# A nanobody against the galactitol-specific phosphotransferase IIB component

The target is the galactitol-specific phosphotransferase enzyme IIB component from Bacillales: MKKVIVACGGGIATSTLIADKVRQTLDEAGIDYQLTQTTLSELVYEVSDADLIVTSMKVESDFGVPALSGAGFLTGINEKGIKEQIISALSD

The starting binder is a nanobody (VHH) of 114 residues: QVQLVESGGGLVQVGGSLRLSCVVSGSGVGLLKMGWYRQAPGKRREMVADISFRGRAKYAGSVKGRFTISRDNAKKTSYLQMNNVKPEDTGVYYCRLGKELSYWGQGTQVTVSS

The site centers on a target helix bearing K80, G81, E84, Q85, S88, A89 and L90, followed by S91 and D92 at the end of the chain. Beside it lie the target's strand residues K2, L52, A67 and L68 and loop residues D51 and P66. Numbering is sequential along each chain and follows no antibody scheme.

All structures and binding changes here are computed from predicted interfaces, and none is measured. Each step mutates the template, meaning the best binder so far, in its binding loops CDR1, CDR2 or CDR3.

## CDR1 and CDR2 along the helix and its flanks

Problem 1. What does F53Q in CDR2 do to the starting design?

Solution. It is predicted to be damaging. The binder's F53 rests against target P66, a pairing of nonpolar rings that polar glutamine would probably imitate poorly. The variant cannot be placed reliably on the target, so this is an inference from the old contact. The template is unchanged.

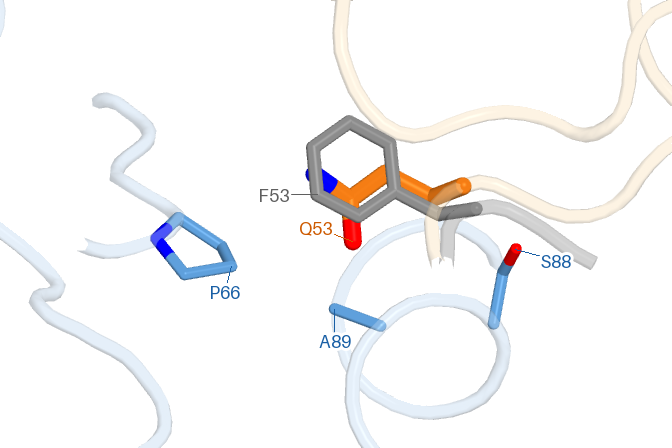
F53Q near target P66, S88 and A89, with the old side chain gray, the new one orange and target residues blue. Only one of the repeated predictions is pictured each time, with dashes for its possible hydrogen bonds; the text goes by what most predictions agree on, which may be fewer bonds.

Problem 2. How do G30Y and L32E fare together in CDR1?

Solution. They bring a large predicted loss. In the template, the G30 backbone hydrogen-bonds to target Q85, and L32 lies against target E84 and Q85. The new contacts are uncertain. Glutamate may be repelled by E84, or tyrosine may crowd a turn suited to glycine, and this step cannot separate the two.

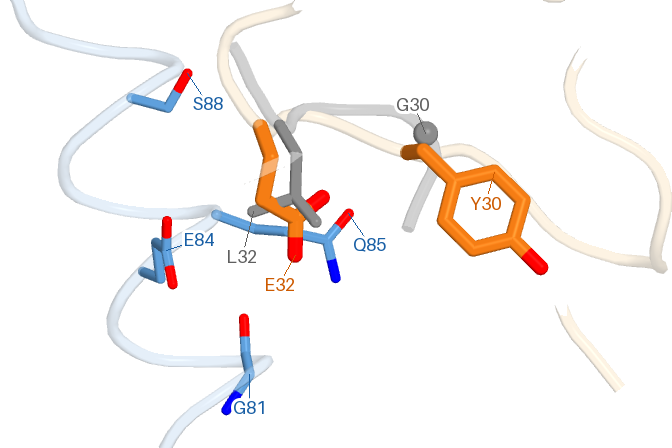
G30Y and L32E with target G81, E84, Q85 and S88.

Problem 3. What follows from combining L31I in CDR1 with R56S in CDR2?

Solution. A predicted loss follows. The binder's L31 sits among target L68, Q85 and A89, while its R56 lies against target D92 and hydrogen-bonds to that residue's backbone. Isoleucine branches closer to the main chain than leucine, and serine lacks arginine's reach. Either could loosen the fit, but there is no dependable structure to check.

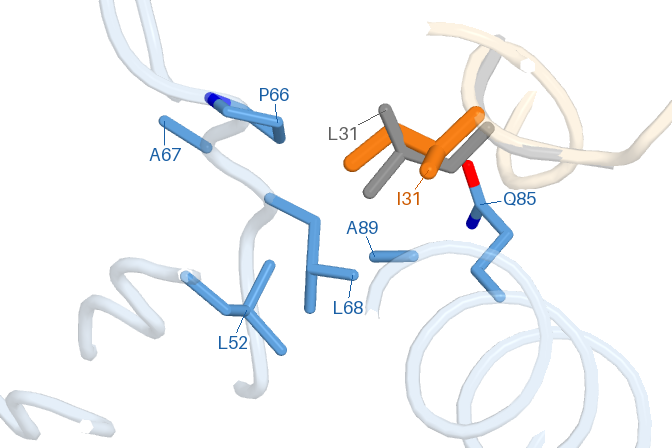
L31I with target L52, P66, L68, Q85 and A89.

Problem 4. What happens when G28H and L31H put two histidines in CDR1?

Solution. The pair is predicted to be severely damaging. The template's G28 and L31 both use their backbones to hydrogen-bond with target Q85, and L31 also bonds to target S88. How the variant sits is unclear. A polar ring may suit leucine's largely nonpolar surroundings badly, and a side chain at position 28 may strain the loop.

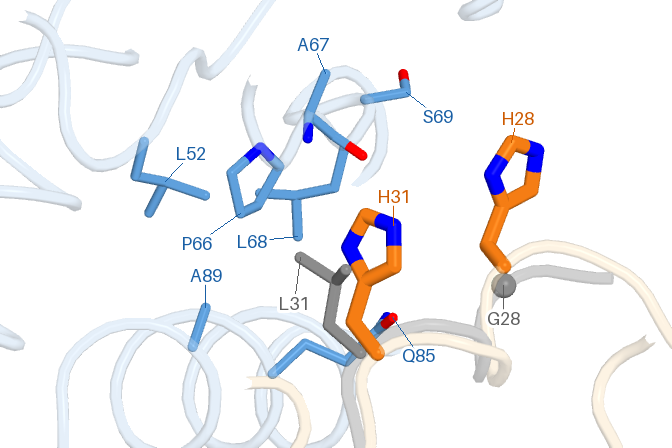
G28H and L31H with target P66, L68, S69, Q85 and A89.

Problem 5. How does the template respond to the aromatic mutations L31F and R56Y?

Solution. The result is a predicted loss, with no trustworthy geometry. Phenylalanine keeps position 31 hydrophobic but may be too broad for the space by target L68 and A89. Tyrosine may fail to reproduce arginine's hydrogen bond to the target D92 backbone. Neither can be blamed alone.

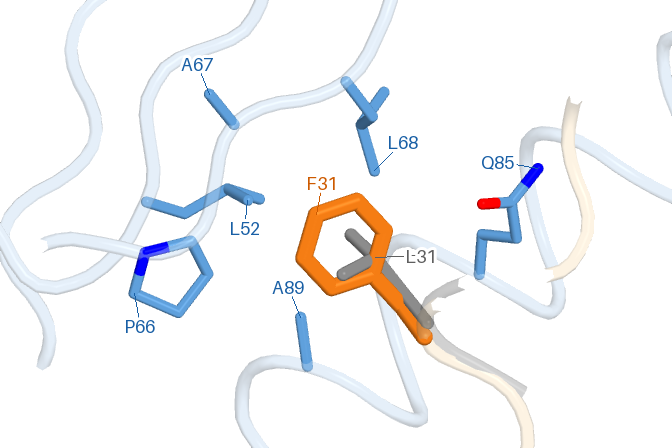
L31F beside target L52, P66, L68 and A89.

Problem 6. What is the effect of R54Y in CDR2?

Solution. It is predicted to be damaging. The binder's R54 lies near the like charge of target K2, yet it also hydrogen-bonds to the backbones of target D51 and A89 and rests on A89. Tyrosine's placement is unresolved, but those bonds plausibly matter more than relief from the repulsion.

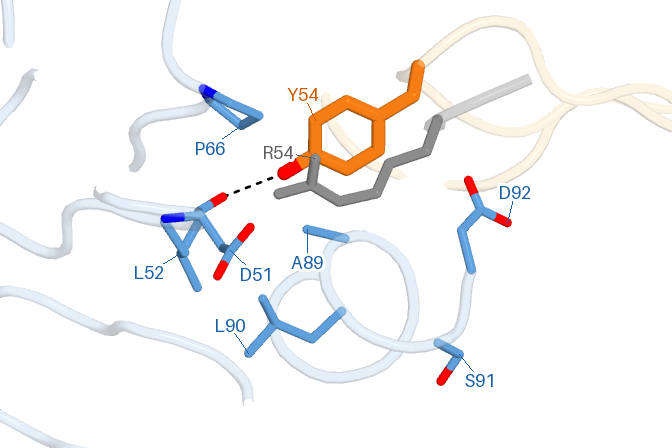
R54Y with target D51, P66, A89, S91 and D92.

Problem 7. What comes of L31N with K33G in CDR1?

Solution. This step gives a predicted loss. Both original residues hydrogen-bond to target S88 through their backbones, which the replacements could do in principle, although the model settles on no clear arrangement. Asparagine may give up nonpolar contact with target L68 and A89, and glycine may make the loop too flexible.

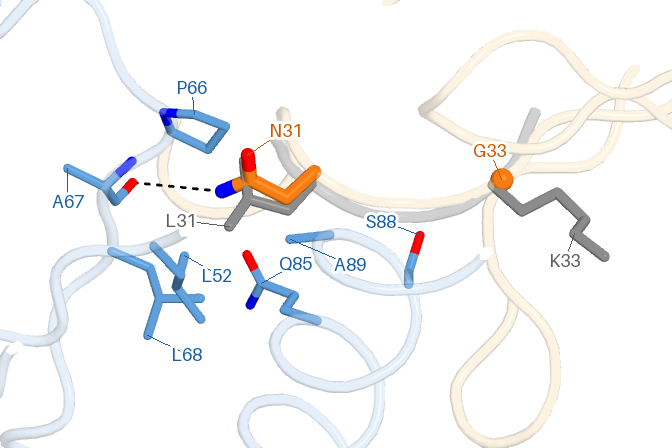
L31N and K33G with target L68, Q85, S88 and A89.

Problem 8. How does G28L fare by itself?

Solution. Leucine here is predicted to be damaging. The binder's G28 meets target Q85 through a backbone hydrogen bond, whose fate in the variant is unknown. Glycine permits tight approaches and unusual backbone angles, and this template may rely on one or the other.

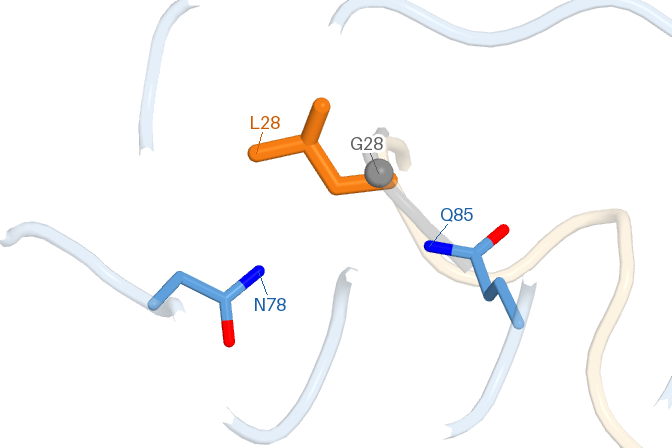
G28L with target N78 and Q85.

Problem 9. What does L31M do on its own?

Solution. It is predicted to be tolerated, with about no net change. Methionine keeps the backbone bonds to target Q85 and S88 and extends leucine's packing to target L52, P66 and A67, as suits a flexible nonpolar chain. Elsewhere, binder S52 gains a bond to the target S91 backbone, and binder F53 engages S88. However, binder K33 loses its bond to S88, and binder L101 leaves target K80. These changes seem to cancel, and the template keeps leucine.

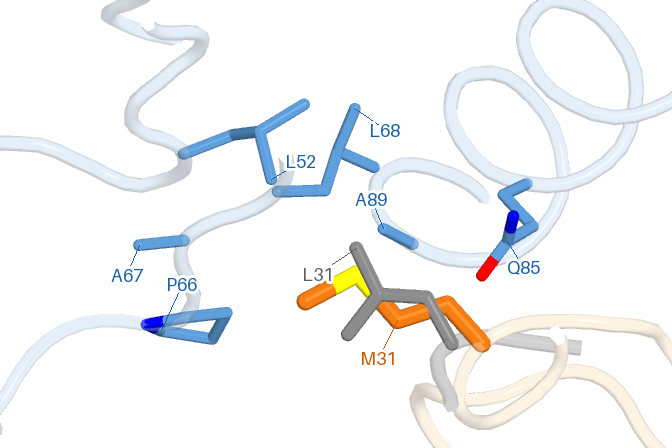
L31M among target L52, P66, A67, L68, Q85 and A89.

Problem 10. What is the consequence of V29T in CDR1?

Solution. The prediction is neutral. Valine and the similarly shaped threonine both only graze target Q85, so exchanging a methyl for a hydroxyl probably has little to act on. The starting design remains the template.

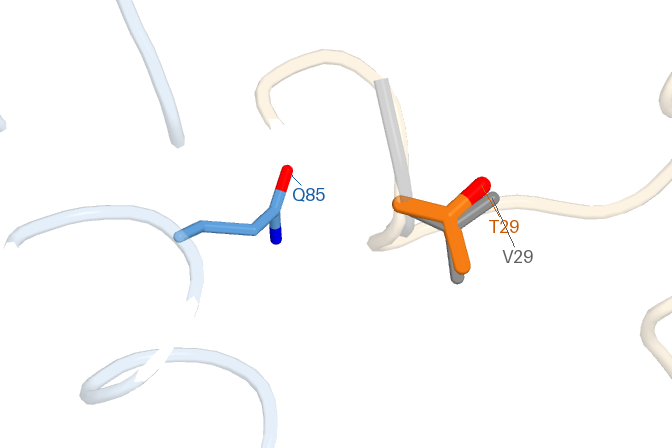
V29T beside target Q85.

## CDR3 and the end of CDR1, facing target E84

Problem 11. How does K99N in CDR3 affect the design?

Solution. It is predicted to be advantageous. Position 99 makes a backbone hydrogen bond to target E84 both before and after, so its own contact does not explain the result. The additions appear in other loops: binder L31 reaches target P66, binder S52 bonds to the target S91 backbone, and binder F53 forms a backbone-to-backbone bond with target S88. The shorter, uncharged side chain may let the nanobody settle differently. K99N enters the template.

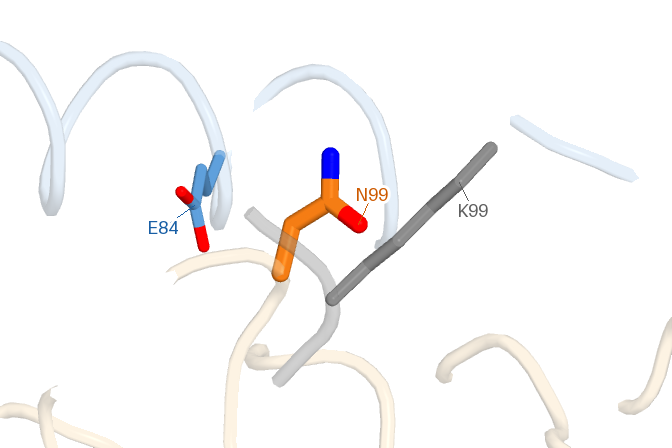
K99N beside target E84.

Problem 12. With N99 in place, what does L32K do?

Solution. It causes a large predicted loss. The binder's L32 lies against target E84 and Q85, and although lysine might seem a natural partner for that glutamate, no reliable bound arrangement emerges. A nearby opposite charge apparently does not replace leucine's packing in this loop. The template retains L32.

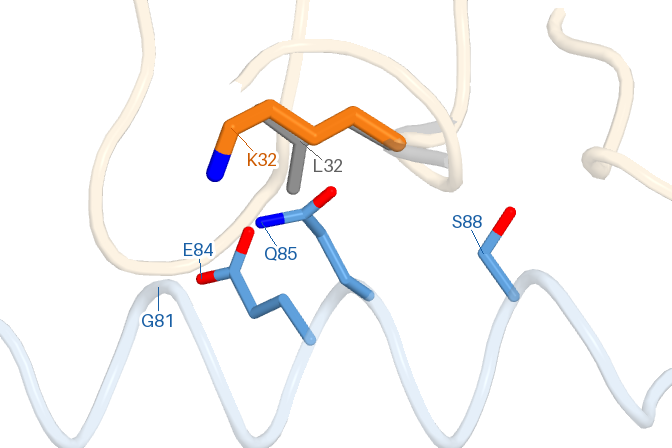
L32K with target G81, E84, Q85 and S88.

Problem 13. What happens when L32K and K33P are made together?

Solution. The pair yields a large predicted gain and joins N99 in the template. The binder's K32 rests on target Q85, while P33 takes up packing against target E84, where K33 had offered a backbone bond to target S88. Binder R54 gains a backbone-to-backbone bond with S88, binder E100 packs against E84, and binder G28 loses its bond to Q85.

This variant differs from that of step 12 only by K33P, so proline makes the difference when K32 is present. Its ring restricts the backbone and may hold CDR1 in a shape that fits the helix. Whether K32 contributes is unknown, since P33 is not tested alongside L32.

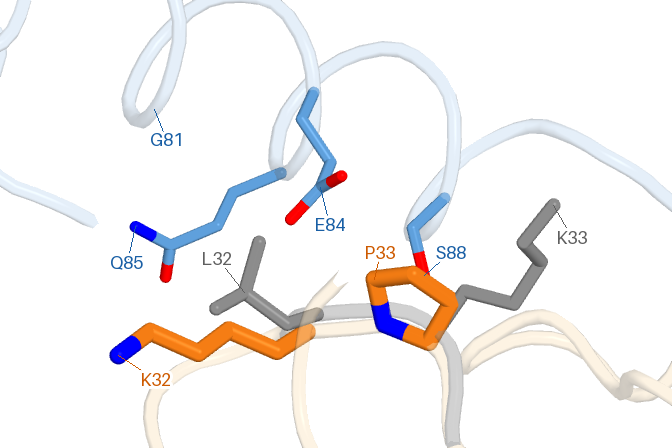
L32K and K33P with target G81, E84, Q85 and S88.

## The target's chain end and the adjoining helix

Problem 14. How do R54V and G55A in CDR2 fare on this template?

Solution. They are predicted to be strongly damaging. The template's R54 now forms a salt bridge with target D51, bonds to the backbones of target D51, S88 and A89, and lies along target S91 and D92. Binder G55 only brushes S91. The variant has no dependable placement, but valine lacks the length and charge for arginine's role. Losing glycine may also contribute.

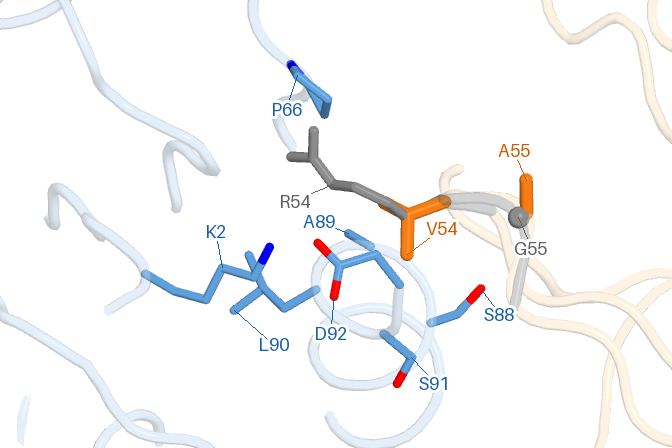
R54V and G55A with target K2, S88, A89, S91 and D92.

Problem 15. What results from P33I together with R54K?

Solution. A large predicted loss results, and the new contacts cannot be read with confidence. Isoleucine removes the constraint of the proline that sits against target E84. Lysine preserves a positive charge for target D51 but lacks arginine's flat, branched array of hydrogen-bond donors. Either mutation could be responsible.

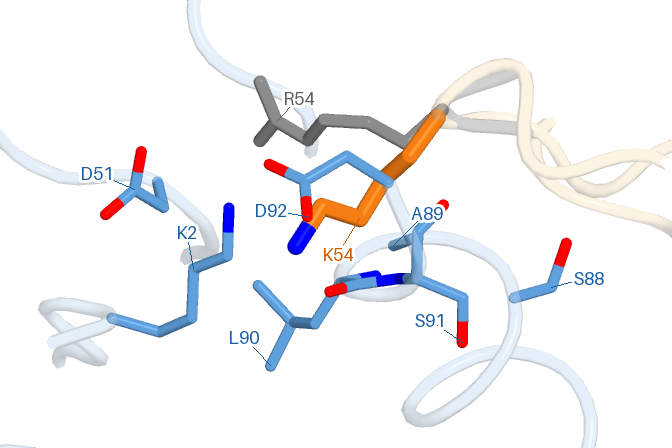
R54K with target K2, D51, S88, A89 and D92.

Problem 16. What does G55L do alone?

Solution. It is predicted to be severely damaging. Leucine, like the glycine before it, makes only glancing contact with target S91, so the contacts do not explain the outcome. One possibility is that CDR2 needs glycine's backbone freedom to position the neighboring R54.

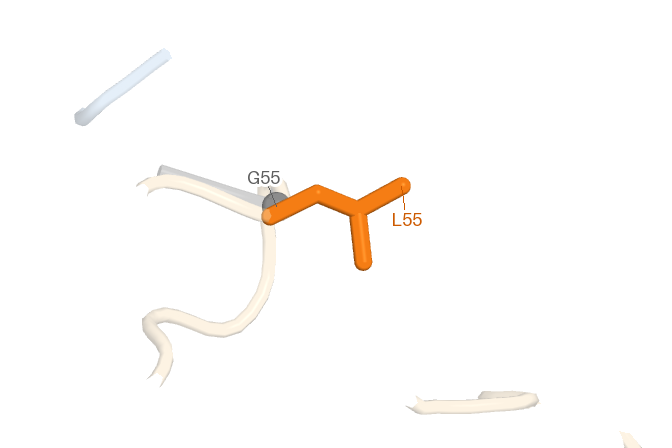
G55L in close-up, with no target residue near enough to be drawn.

Problem 17. How does the design respond to L31H in CDR1 with S52D in CDR2?

Solution. It suffers a large predicted loss. The template's L31 nestles against target P66, L68 and A89, while its S52 touches target S88 and hydrogen-bonds to the target S91 backbone. With the variant's geometry in doubt, two explanations remain open. Histidine brings polarity to a nonpolar patch, and aspartate replaces a small hydrogen-bond donor with a charged acceptor.

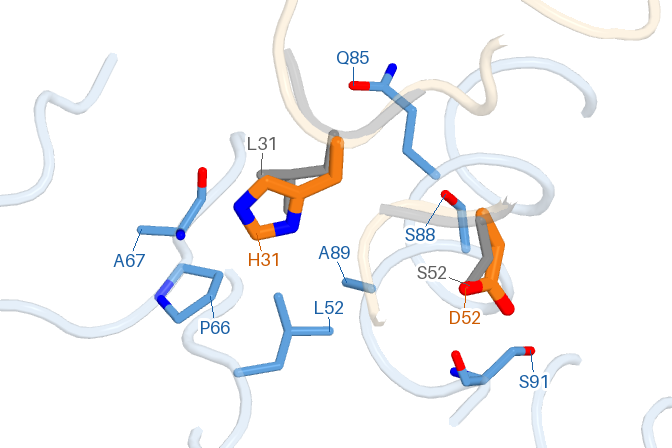
L31H and S52D with target P66, Q85, S88, A89 and S91.

Problem 18. What is the effect of P33R in CDR1 with E100L in CDR3?

Solution. The combination is predicted to be highly damaging. The binder's E100 lies against target K80, G81 and E84 and makes a backbone bond to E84, despite their like charges. Removing that repulsion and adding arginine looks sensible on charge alone, but the model finds no convincing fit. Proline's rigidity, glutamate's packing or both may count for more.

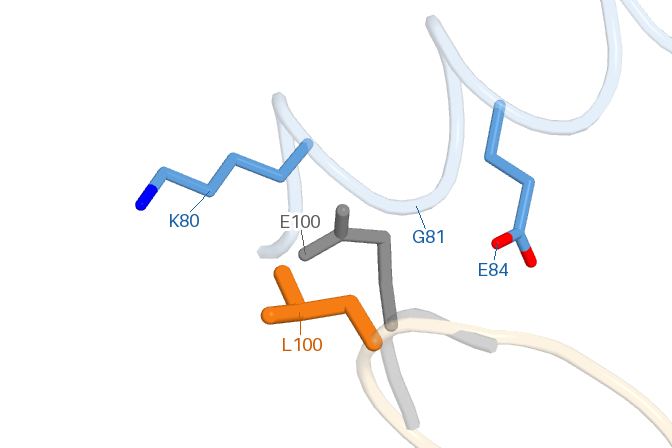
E100L with target K80, G81 and E84.

Problem 19. What do S52Y and R54F do together in CDR2?

Solution. They produce a large predicted loss, leaving the template as it is. Tyrosine may be too bulky for serine's place against target S88, and phenylalanine can supply neither arginine's salt bridge to target D51 nor its side-chain hydrogen bonds. Both explanations are inferred, because the variant's position is uncertain.

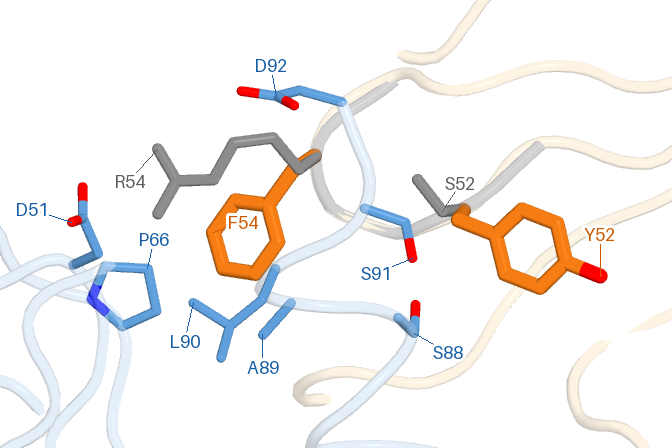
S52Y and R54F with target D51, P66, S88, S91 and D92.

## The interface as a whole

The best design comes from step 13, carries L32K, K33P and K99N, and shows a large predicted gain over the start with a confidently modelled interface: QVQLVESGGGLVQVGGSLRLSCVVSGSGVGLKPMGWYRQAPGKRREMVADISFRGRAKYAGSVKGRFTISRDNAKKTSYLQMNNVKPEDTGVYYCRLGNELSYWGQGTQVTVSS

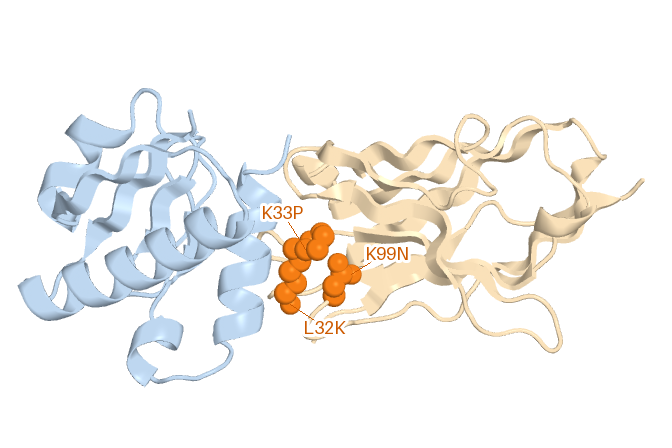
The final complex, with the target pale blue, the binder pale orange and the side chains that differ from the start as orange spheres.

In CDR1, the predictions favor leucine or methionine at position 31, against target P66, L68 and A89, with the backbone bonded to target Q85 and S88. They favor proline at 33 against target E84, and accept lysine at 32 only in its company. In CDR3, they prefer asparagine to lysine at 99, while binder E100 covers target K80, G81 and E84.

In CDR2, the favored arrangement is a small hydroxyl side chain at 52 for the target S91 backbone, an aromatic ring at 53 on target P66, arginine at 54 reaching target D51, and glycine at 55. Binder R56 lies along target S91 and D92, although its contribution, like those of binder S52 and E100, is never isolated.

The predictions argue against leucine in place of the binder's glycines at 28 and 55, and against replacing its F53 or R54. Polar or aromatic residues at 31 also look unpromising, though that evidence comes only from paired mutations. Charge matching alone is a poor guide to predicted binding at this site, where loop shape and backbone hydrogen bonds to the helix appear to matter more.